Substitutions in an antibody Fv against a Kaistia acyl carrier protein

A serine at the start of a helix marks this site on the acyl carrier protein from Kaistia, amid hydrophobic helical surface and flanking loops. Every structure and binding effect described here was predicted by calculation, and none was measured.

Target sequence: MNPFNRSGNIELARSVIAAALELPTEGVPADGTIETVPGWDSIGHVRIILAIETHRGERLPPEEMLRAIDVPSVAELLG

Starting antibody Fv: VH: EVKLEESGGGLVQPGGSMKLSCAASGFDLHLYAMDWVRQSPEKGLEWVAEIKPKKKGGAIHYAESVKGRFTVSRDDSKSSVYLQMNSLRAEDTGIYYCSGLLFIYWGQGTLVTVSA VL: QVVLTQSPGIMSASPGEKVTITCSASSSVPGLYWFQQKPGTSPKLWIYSTSNLLSGVPARFRGSGSGTSYSLTISRMEAEDAATYYCQQQSSTSRTFGGGTKLEIK

In silico complex, binder last:
Amino acid sequence: MNPFNRSGNIELARSVIAAALELPTEGVPADGTIETVPGWDSIGHVRIILAIETHRGERLPPEEMLRAIDVPSVAELLG
Amino acid sequence: EVKLEESGGGLVQPGGSMKLSCAASGFDLHLYAMDWVRQSPEKGLEWVAEIKPKKKGGAIHYAESVKGRFTVSRDDSKSSVYLQMNSLRAEDTGIYYCSGLLFIYWGQGTLVTVSA
Amino acid sequence: QVVLTQSPGIMSASPGEKVTITCSASSSVPGLYWFQQKPGTSPKLWIYSTSNLLSGVPARFRGSGSGTSYSLTISRMEAEDAATYYCQQQSSTSRTFGGGTKLEIK
């Protein structure tokens, strides 16, 4: 995690989720969730997890995969 | 401490009915699609059904081998998923698992035996 | 519906041998999942989205493939790798498992 970029990671998280779900970034609000963002199904969830792992350079354990359910949580995981 | 626990299996005659339950804890069931998967020595692992979150439309999909005979449902307030099995056949015999969270978590399974 | 055909159905390998298990799809799939199962236990997700090892899976495992042709490889067989391996595809409306490959230690 990069502690100097935690709050700035919201825009990165929006971008990561949008790319994974093949949406424009405008389709992923800062308060977007697995329930509210279109296309965030099981396949979309895998793509978001892969994008986080690529960014961090490491595999996420299952409990962190469970946390990737909204923009703020993805932002934390990207850190 | 995610936990899935199936129950309701047992012995049933051909043509009979049985309802399985899957109790979930340690995560918010309402956010995730859940699946039933069965296993027999003859066929190995065989997907049975999926039920998607209600807020994503609640779509339900079945394997062709069970369509019209099985019904999956969910009660998110009880953190549970159910499988109603009707018109059971010998080929439905197997261990039935519920699975969730991208098939990362599985229950221990419940044995269903369809035998005269 | 996509049919997955695994090969071989059963195989044995000595410790240290390279093992390759294949999974062929009847039509192109975006990626494949692999499960490991030992007797008396539930299946375990082992490899997701073709090539990604679940956290805790030994680095000697590798998944690869695209389109209709996929494989799971163990660079050096170990006794603990003896298990049945299943491939699986996932779509928005269905899942399909392969018939399984029973891997035994010699």

Numbering is sequential along each chain. Binder residues are labelled heavy-chain or light-chain, and unlabelled residues, such as that serine, S42, belong to the target. Each round was made from the template, the best design up to that point.

Round 1. Light-chain S55T, in CDR-L2, scored about level with the template and was not kept. Threonine retained serine's contact with P61 and added a hydrogen bond to the L60 backbone, without evident benefit.

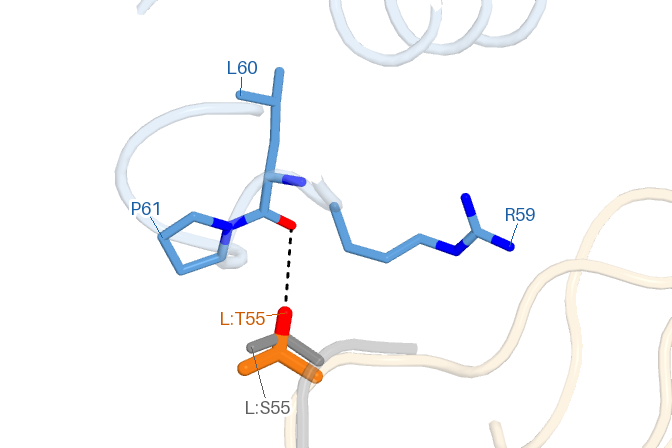
Light-chain S55T near R59, L60 and P61, with the old side chain gray, the new one orange and target residues blue. The close-ups each come from a single predicted structure, whose polar contacts are dashed; the text counts only contacts that most of the models share.

Round 2. Heavy-chain L31V and Y105L with light-chain Y48L were predicted to bind worse. The pose shifted: the CDR-H1 valine no longer reached I69, and the CDR-H3 leucine met L66 instead of P62. In the framework, light-chain L48 lay against V46 and L50 but lost tyrosine's M65 contact and hydrogen bond to E53. Any of these changes could have contributed.

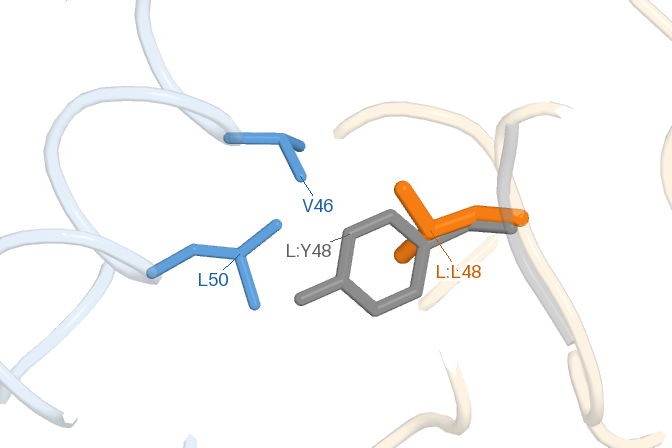
Light-chain Y48L near V46 and L50, with the old binder laid onto the new pose.

Round 3. Heavy-chain K56G with light-chain Y48D and S55D scored far below the template. No reliable pose emerged. Glycine removed a CDR-H2 lysine that had hydrogen-bonded to the I34 and V37 backbone, and light-chain D48 would have put negative charge near E53. Both were plausible liabilities.

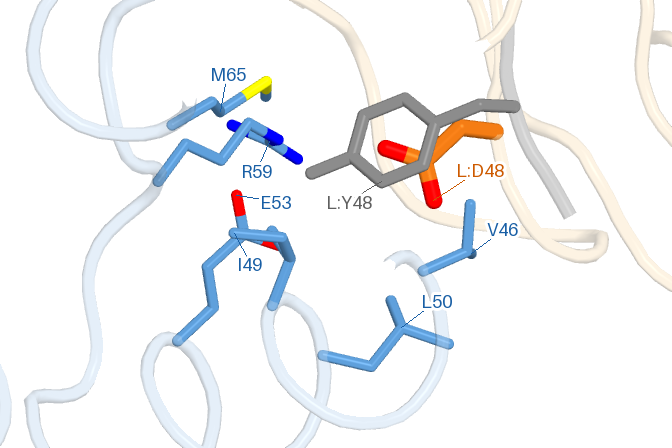
Light-chain Y48D with V46, L50, E53 and M65.

Round 4. Heavy-chain K55R and I104M with light-chain S55I were strongly disfavored by the calculation. The original residues had supplied, respectively, a salt bridge to E35 and contacts with P62 and P61. The variant could not be placed with confidence, leaving the cause unresolved.

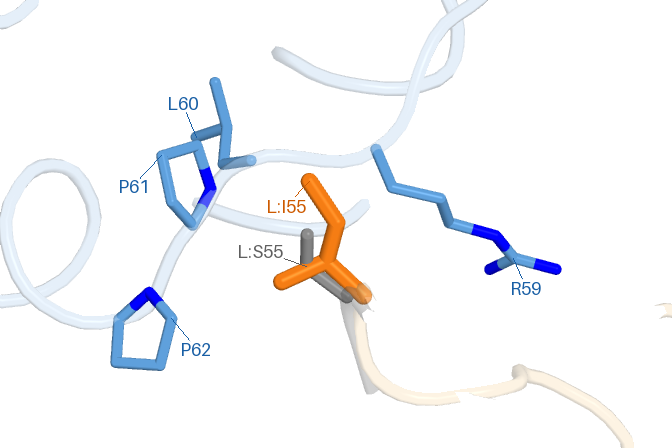
Light-chain S55I beside R59, L60, P61 and P62.

Round 5. With light-chain Y48T alone, the modelled interaction got weaker. Threonine only grazed V46 and L50, giving up the M65 contact and the E53 hydrogen bond, while CDR-L2 lost contacts with R59 and P61. Tyrosine probably suited this spot because its ring covered hydrophobic side chains while its hydroxyl reached the glutamate.

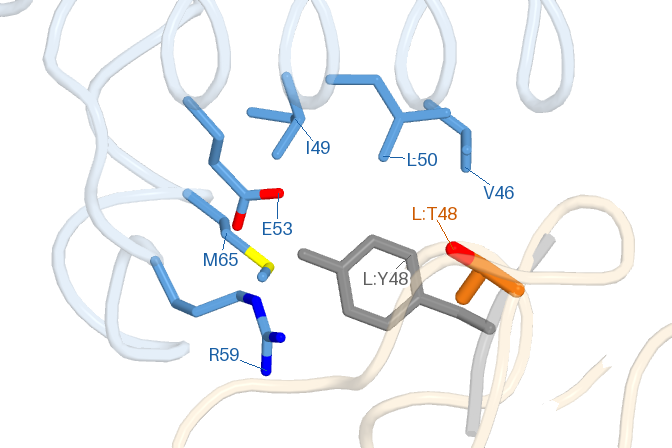
Light-chain Y48T with V46, L50, E53 and M65.

Round 6. Light-chain L53D and S55V left predicted binding essentially unchanged, and the starting design remained the template. The CDR-L2 aspartate only brushed R59, as leucine had, forming no salt bridge. Valine touched R59 as well as P61, but CDR-H3 lost contacts with H45 and P62.

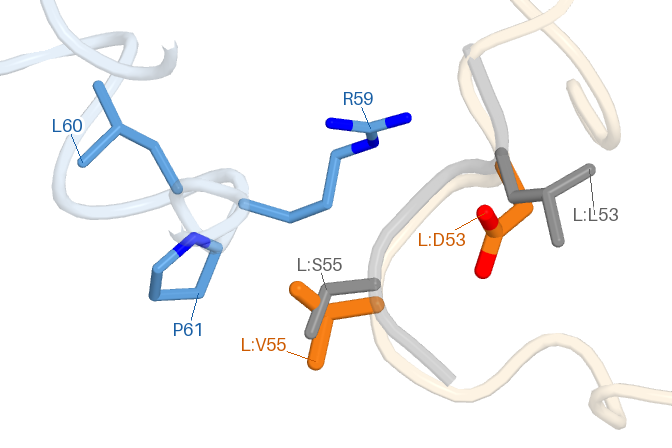
Light-chain S55V and L53D near R59, L60 and P61.

Round 7. Heavy-chain L101P with light-chain G31S and N52W was predicted to bind far better and became the template. In CDR-L2, tryptophan gave up asparagine's hydrogen bond to R59 but lay across L50, E53 and R59, and nearby light-chain L54 gained contact with M65. The CDR-H3 proline kept leucine's L66 contact, while the CDR-L1 serine made no lasting contact. The broad indole ring was a plausible contributor, though this round could not separate the substitutions.

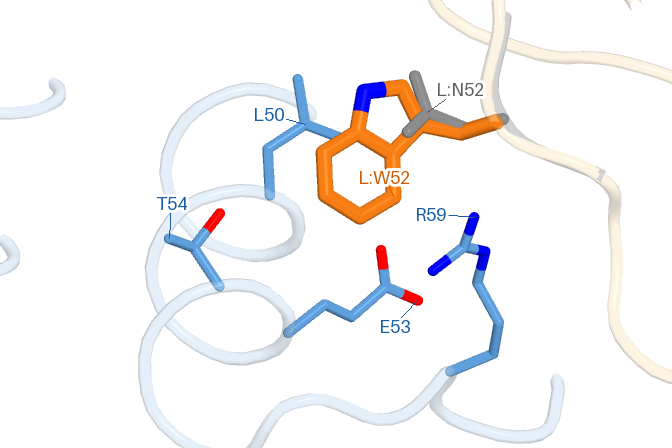
Light-chain N52W with L50, E53, T54 and R59.

Round 8. Heavy-chain L102P, in CDR-H3, scored far below the new template. Leucine had rested against S42 and H45, whereas proline touched V46 instead. Hydrogen bonds gained elsewhere, to the W40 and E63 backbone, did not compensate. Proline may have lacked the necessary reach or distorted the loop.

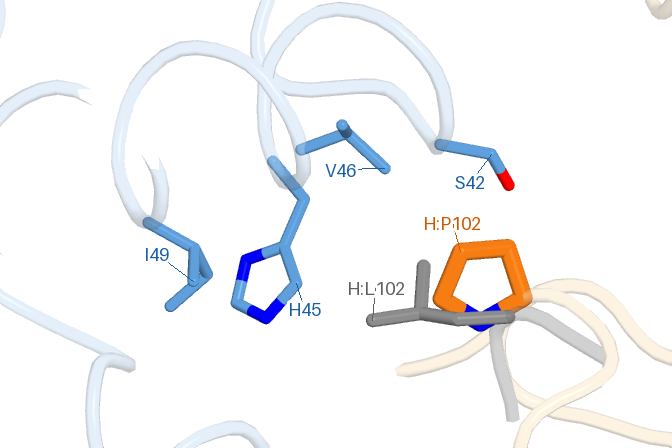
Heavy-chain L102P with S42, H45, V46 and I49.

Round 9. Heavy-chain L31F with light-chain S91D was inferior by the score. Phenylalanine met the same I34, E35 and I69 as leucine, and the CDR-L3 aspartate lost only a faint contact with I43. These contacts did little to explain the decline.

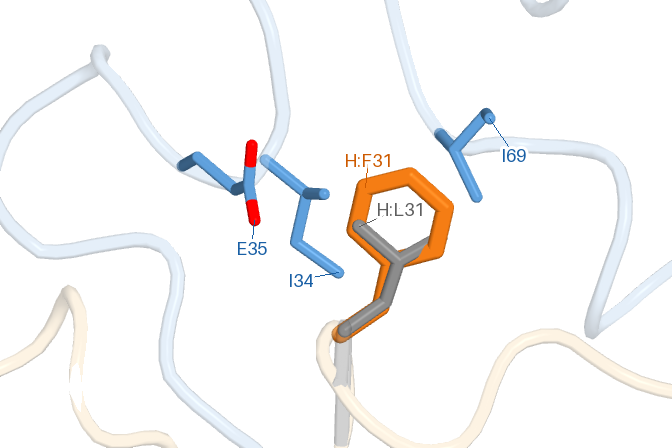
Heavy-chain L31F against I34, E35 and I69.

Round 10. Light-chain W52I weakened the modelled interaction. Isoleucine still met L50 and R59 but no longer E53, and heavy-chain Y32 lost contact with H45. This isolated change suggested that tryptophan's broad, flat surface mattered beyond simple hydrophobicity.

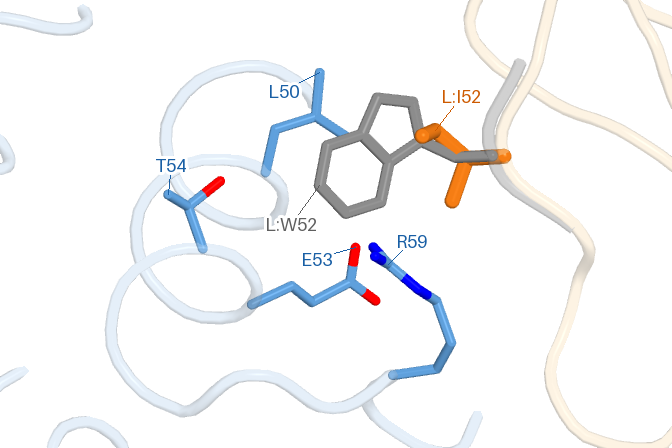
Light-chain W52I with L50, E53, T54 and R59.

Round 11. The calculation disfavored light-chain S49G, S51I and S91P together. None of the new residues held a steady target contact, and faint contacts with V46, L50 and I43 disappeared. Light-chain W52 also lost E53, and heavy-chain K56 lost E35 while gaining a hydrogen bond to the W40 backbone. The effect may have been indirect, through altered loop shape.

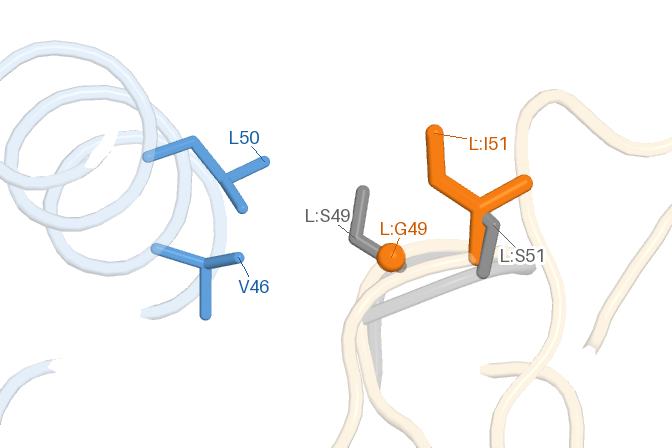
Light-chain S49G and S51I near V46 and L50.

Round 12. Heavy-chain I104T with light-chain Y48S was predicted to bind far worse. No trustworthy pose was found. The CDR-H3 isoleucine had covered P62 and M65, and the tyrosine V46, L50 and M65, so these smaller, polar replacements probably stripped cover from one hydrophobic patch.

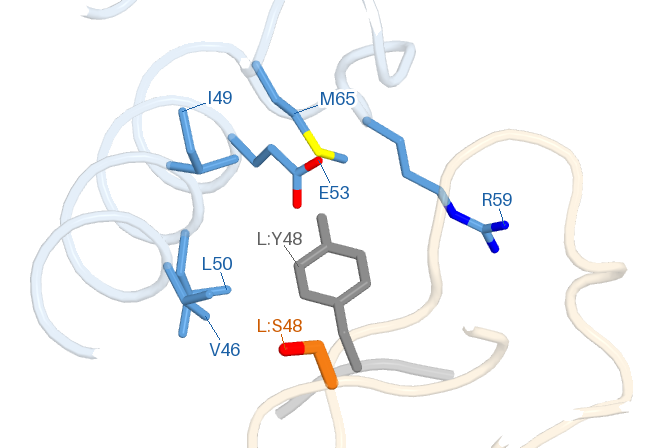
Light-chain Y48S with V46, L50, E53 and M65.

Round 13. Heavy-chain K56A scored below the template. Alanine made no stable contact, whereas lysine had lain along E35 and hydrogen-bonded to the I34 and V37 backbone. This loop appeared to suit a long side chain able to donate hydrogen bonds to its carbonyls.

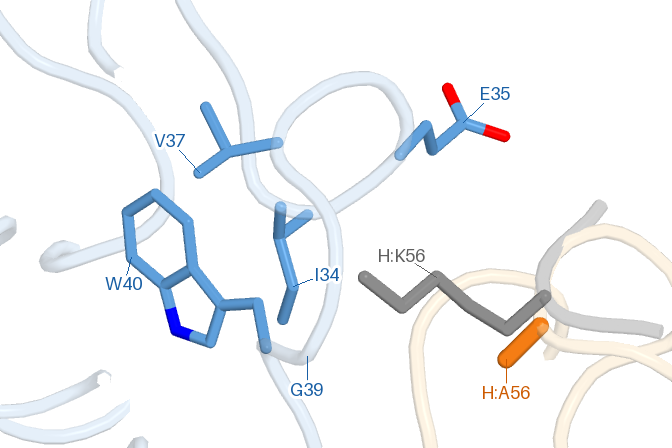
Heavy-chain K56A beside I34, E35, V37 and W40.

Round 14. Heavy-chain Y32F, in CDR-H1, was superior by the score and was carried forward. Removing the hydroxyl cost a hydrogen bond to the L66 backbone, but the ring kept H45 and L66 and gained I34. A nonpolar ring may have settled more easily among these largely hydrophobic neighbours.

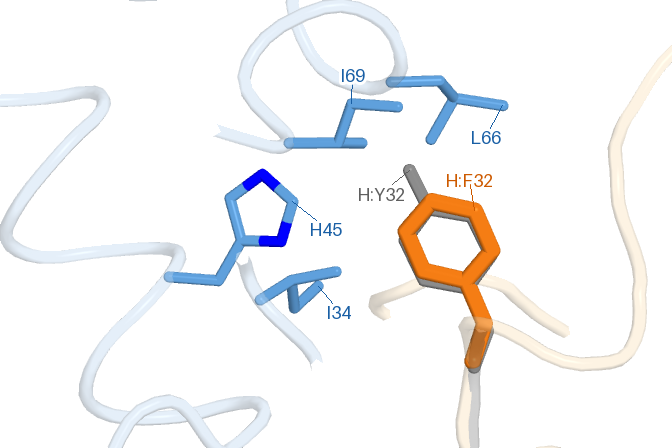
Heavy-chain Y32F with I34, H45, L66 and I69.

Round 15. Light-chain Q90R and T93S, both in CDR-L3, strengthened the modelled interaction and joined the template. Arginine skimmed V46 in addition to I43, which glutamine had also grazed, and serine, like threonine, made no steady contact. Light-chain W52 gained contact with T54. These small changes suggested an indirect effect, attributable to neither substitution alone.

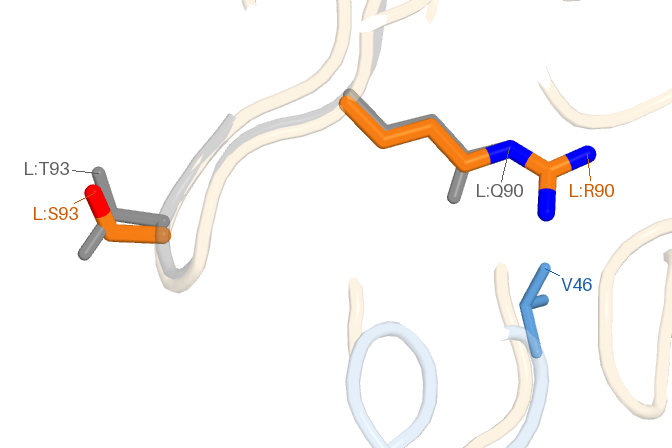
Light-chain Q90R and T93S, shown with V46.

Round 16. Heavy-chain Y105W made no appreciable difference to the score and was not retained. Tryptophan added P62 and E63 to tyrosine's L66 contact, but heavy-chain I104 lost M65, perhaps cancelling the gain.

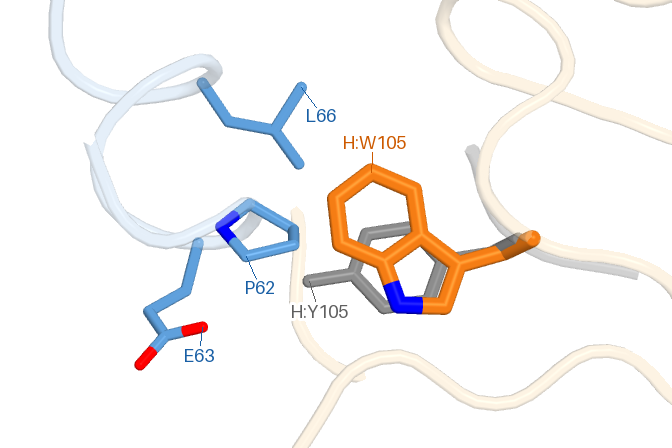
Heavy-chain Y105W with P62, E63 and L66.

Round 17. Heavy-chain H30R and F32L with light-chain Y48D fell far below the template in the calculation. The pose was too uncertain to interpret. The CDR-H1 histidine had only skimmed E35, but the other substitutions removed rings from I34 and L66 and from L50 and M65. Aspartate near E53 was again a suspect, though never tested alone.

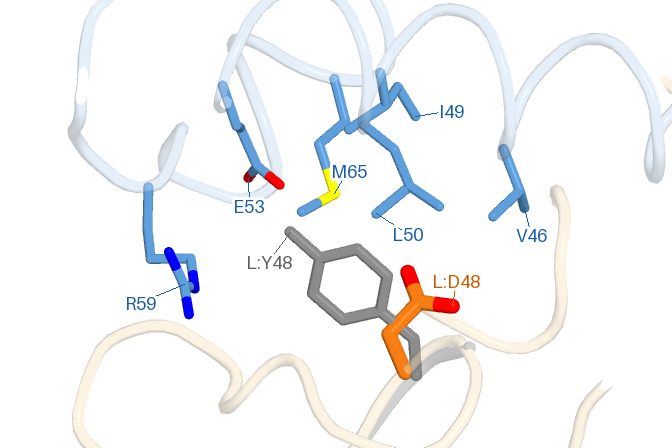
Light-chain Y48D near L50, E53 and M65, with the variant laid onto the earlier design's pose.

The best design came from round 15 and carried heavy-chain Y32F and L101P with light-chain G31S, N52W, Q90R and T93S. It was predicted to bind far better than the start, with a confidently modelled interface.

Final sequence: VH: EVKLEESGGGLVQPGGSMKLSCAASGFDLHLFAMDWVRQSPEKGLEWVAEIKPKKKGGAIHYAESVKGRFTVSRDDSKSSVYLQMNSLRAEDTGIYYCSGPLFIYWGQGTLVTVSA VL: QVVLTQSPGIMSASPGEKVTITCSASSSVPSLYWFQQKPGTSPKLWIYSTSWLLSGVPARFRGSGSGTSYSLTISRMEAEDAATYYCQQRSSSSRTFGGGTKLEIK

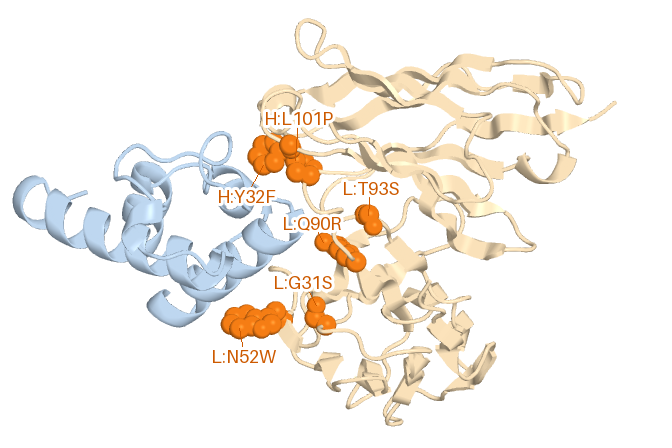
The final complex, with the target pale blue, the binder pale orange and side chains that differ from the start as orange spheres.

For this target, the predictions favored aromatic cover of the helical face: light-chain Y48 over L50 and M65 with its hydroxyl at E53, light-chain W52 across L50, E53, T54 and R59, and heavy-chain F32 against I34 and L66. They also favored leucine at heavy-chain 102, against S42 and H45, and lysine at heavy-chain 56, reaching the I34 and V37 backbone. Heavy-chain L31, P101 and I104 added hydrophobic contacts, though their individual contributions were not isolated.

The calculations argued against smaller replacements at light-chain 48 and 52 or heavy-chain 56, and against proline at heavy-chain 102. Every variant lacking light-chain Y48 scored worse, and combinations with aspartate or serine there scored far worse. Extra contacts from light-chain 55 or heavy-chain 105 brought no predicted gain.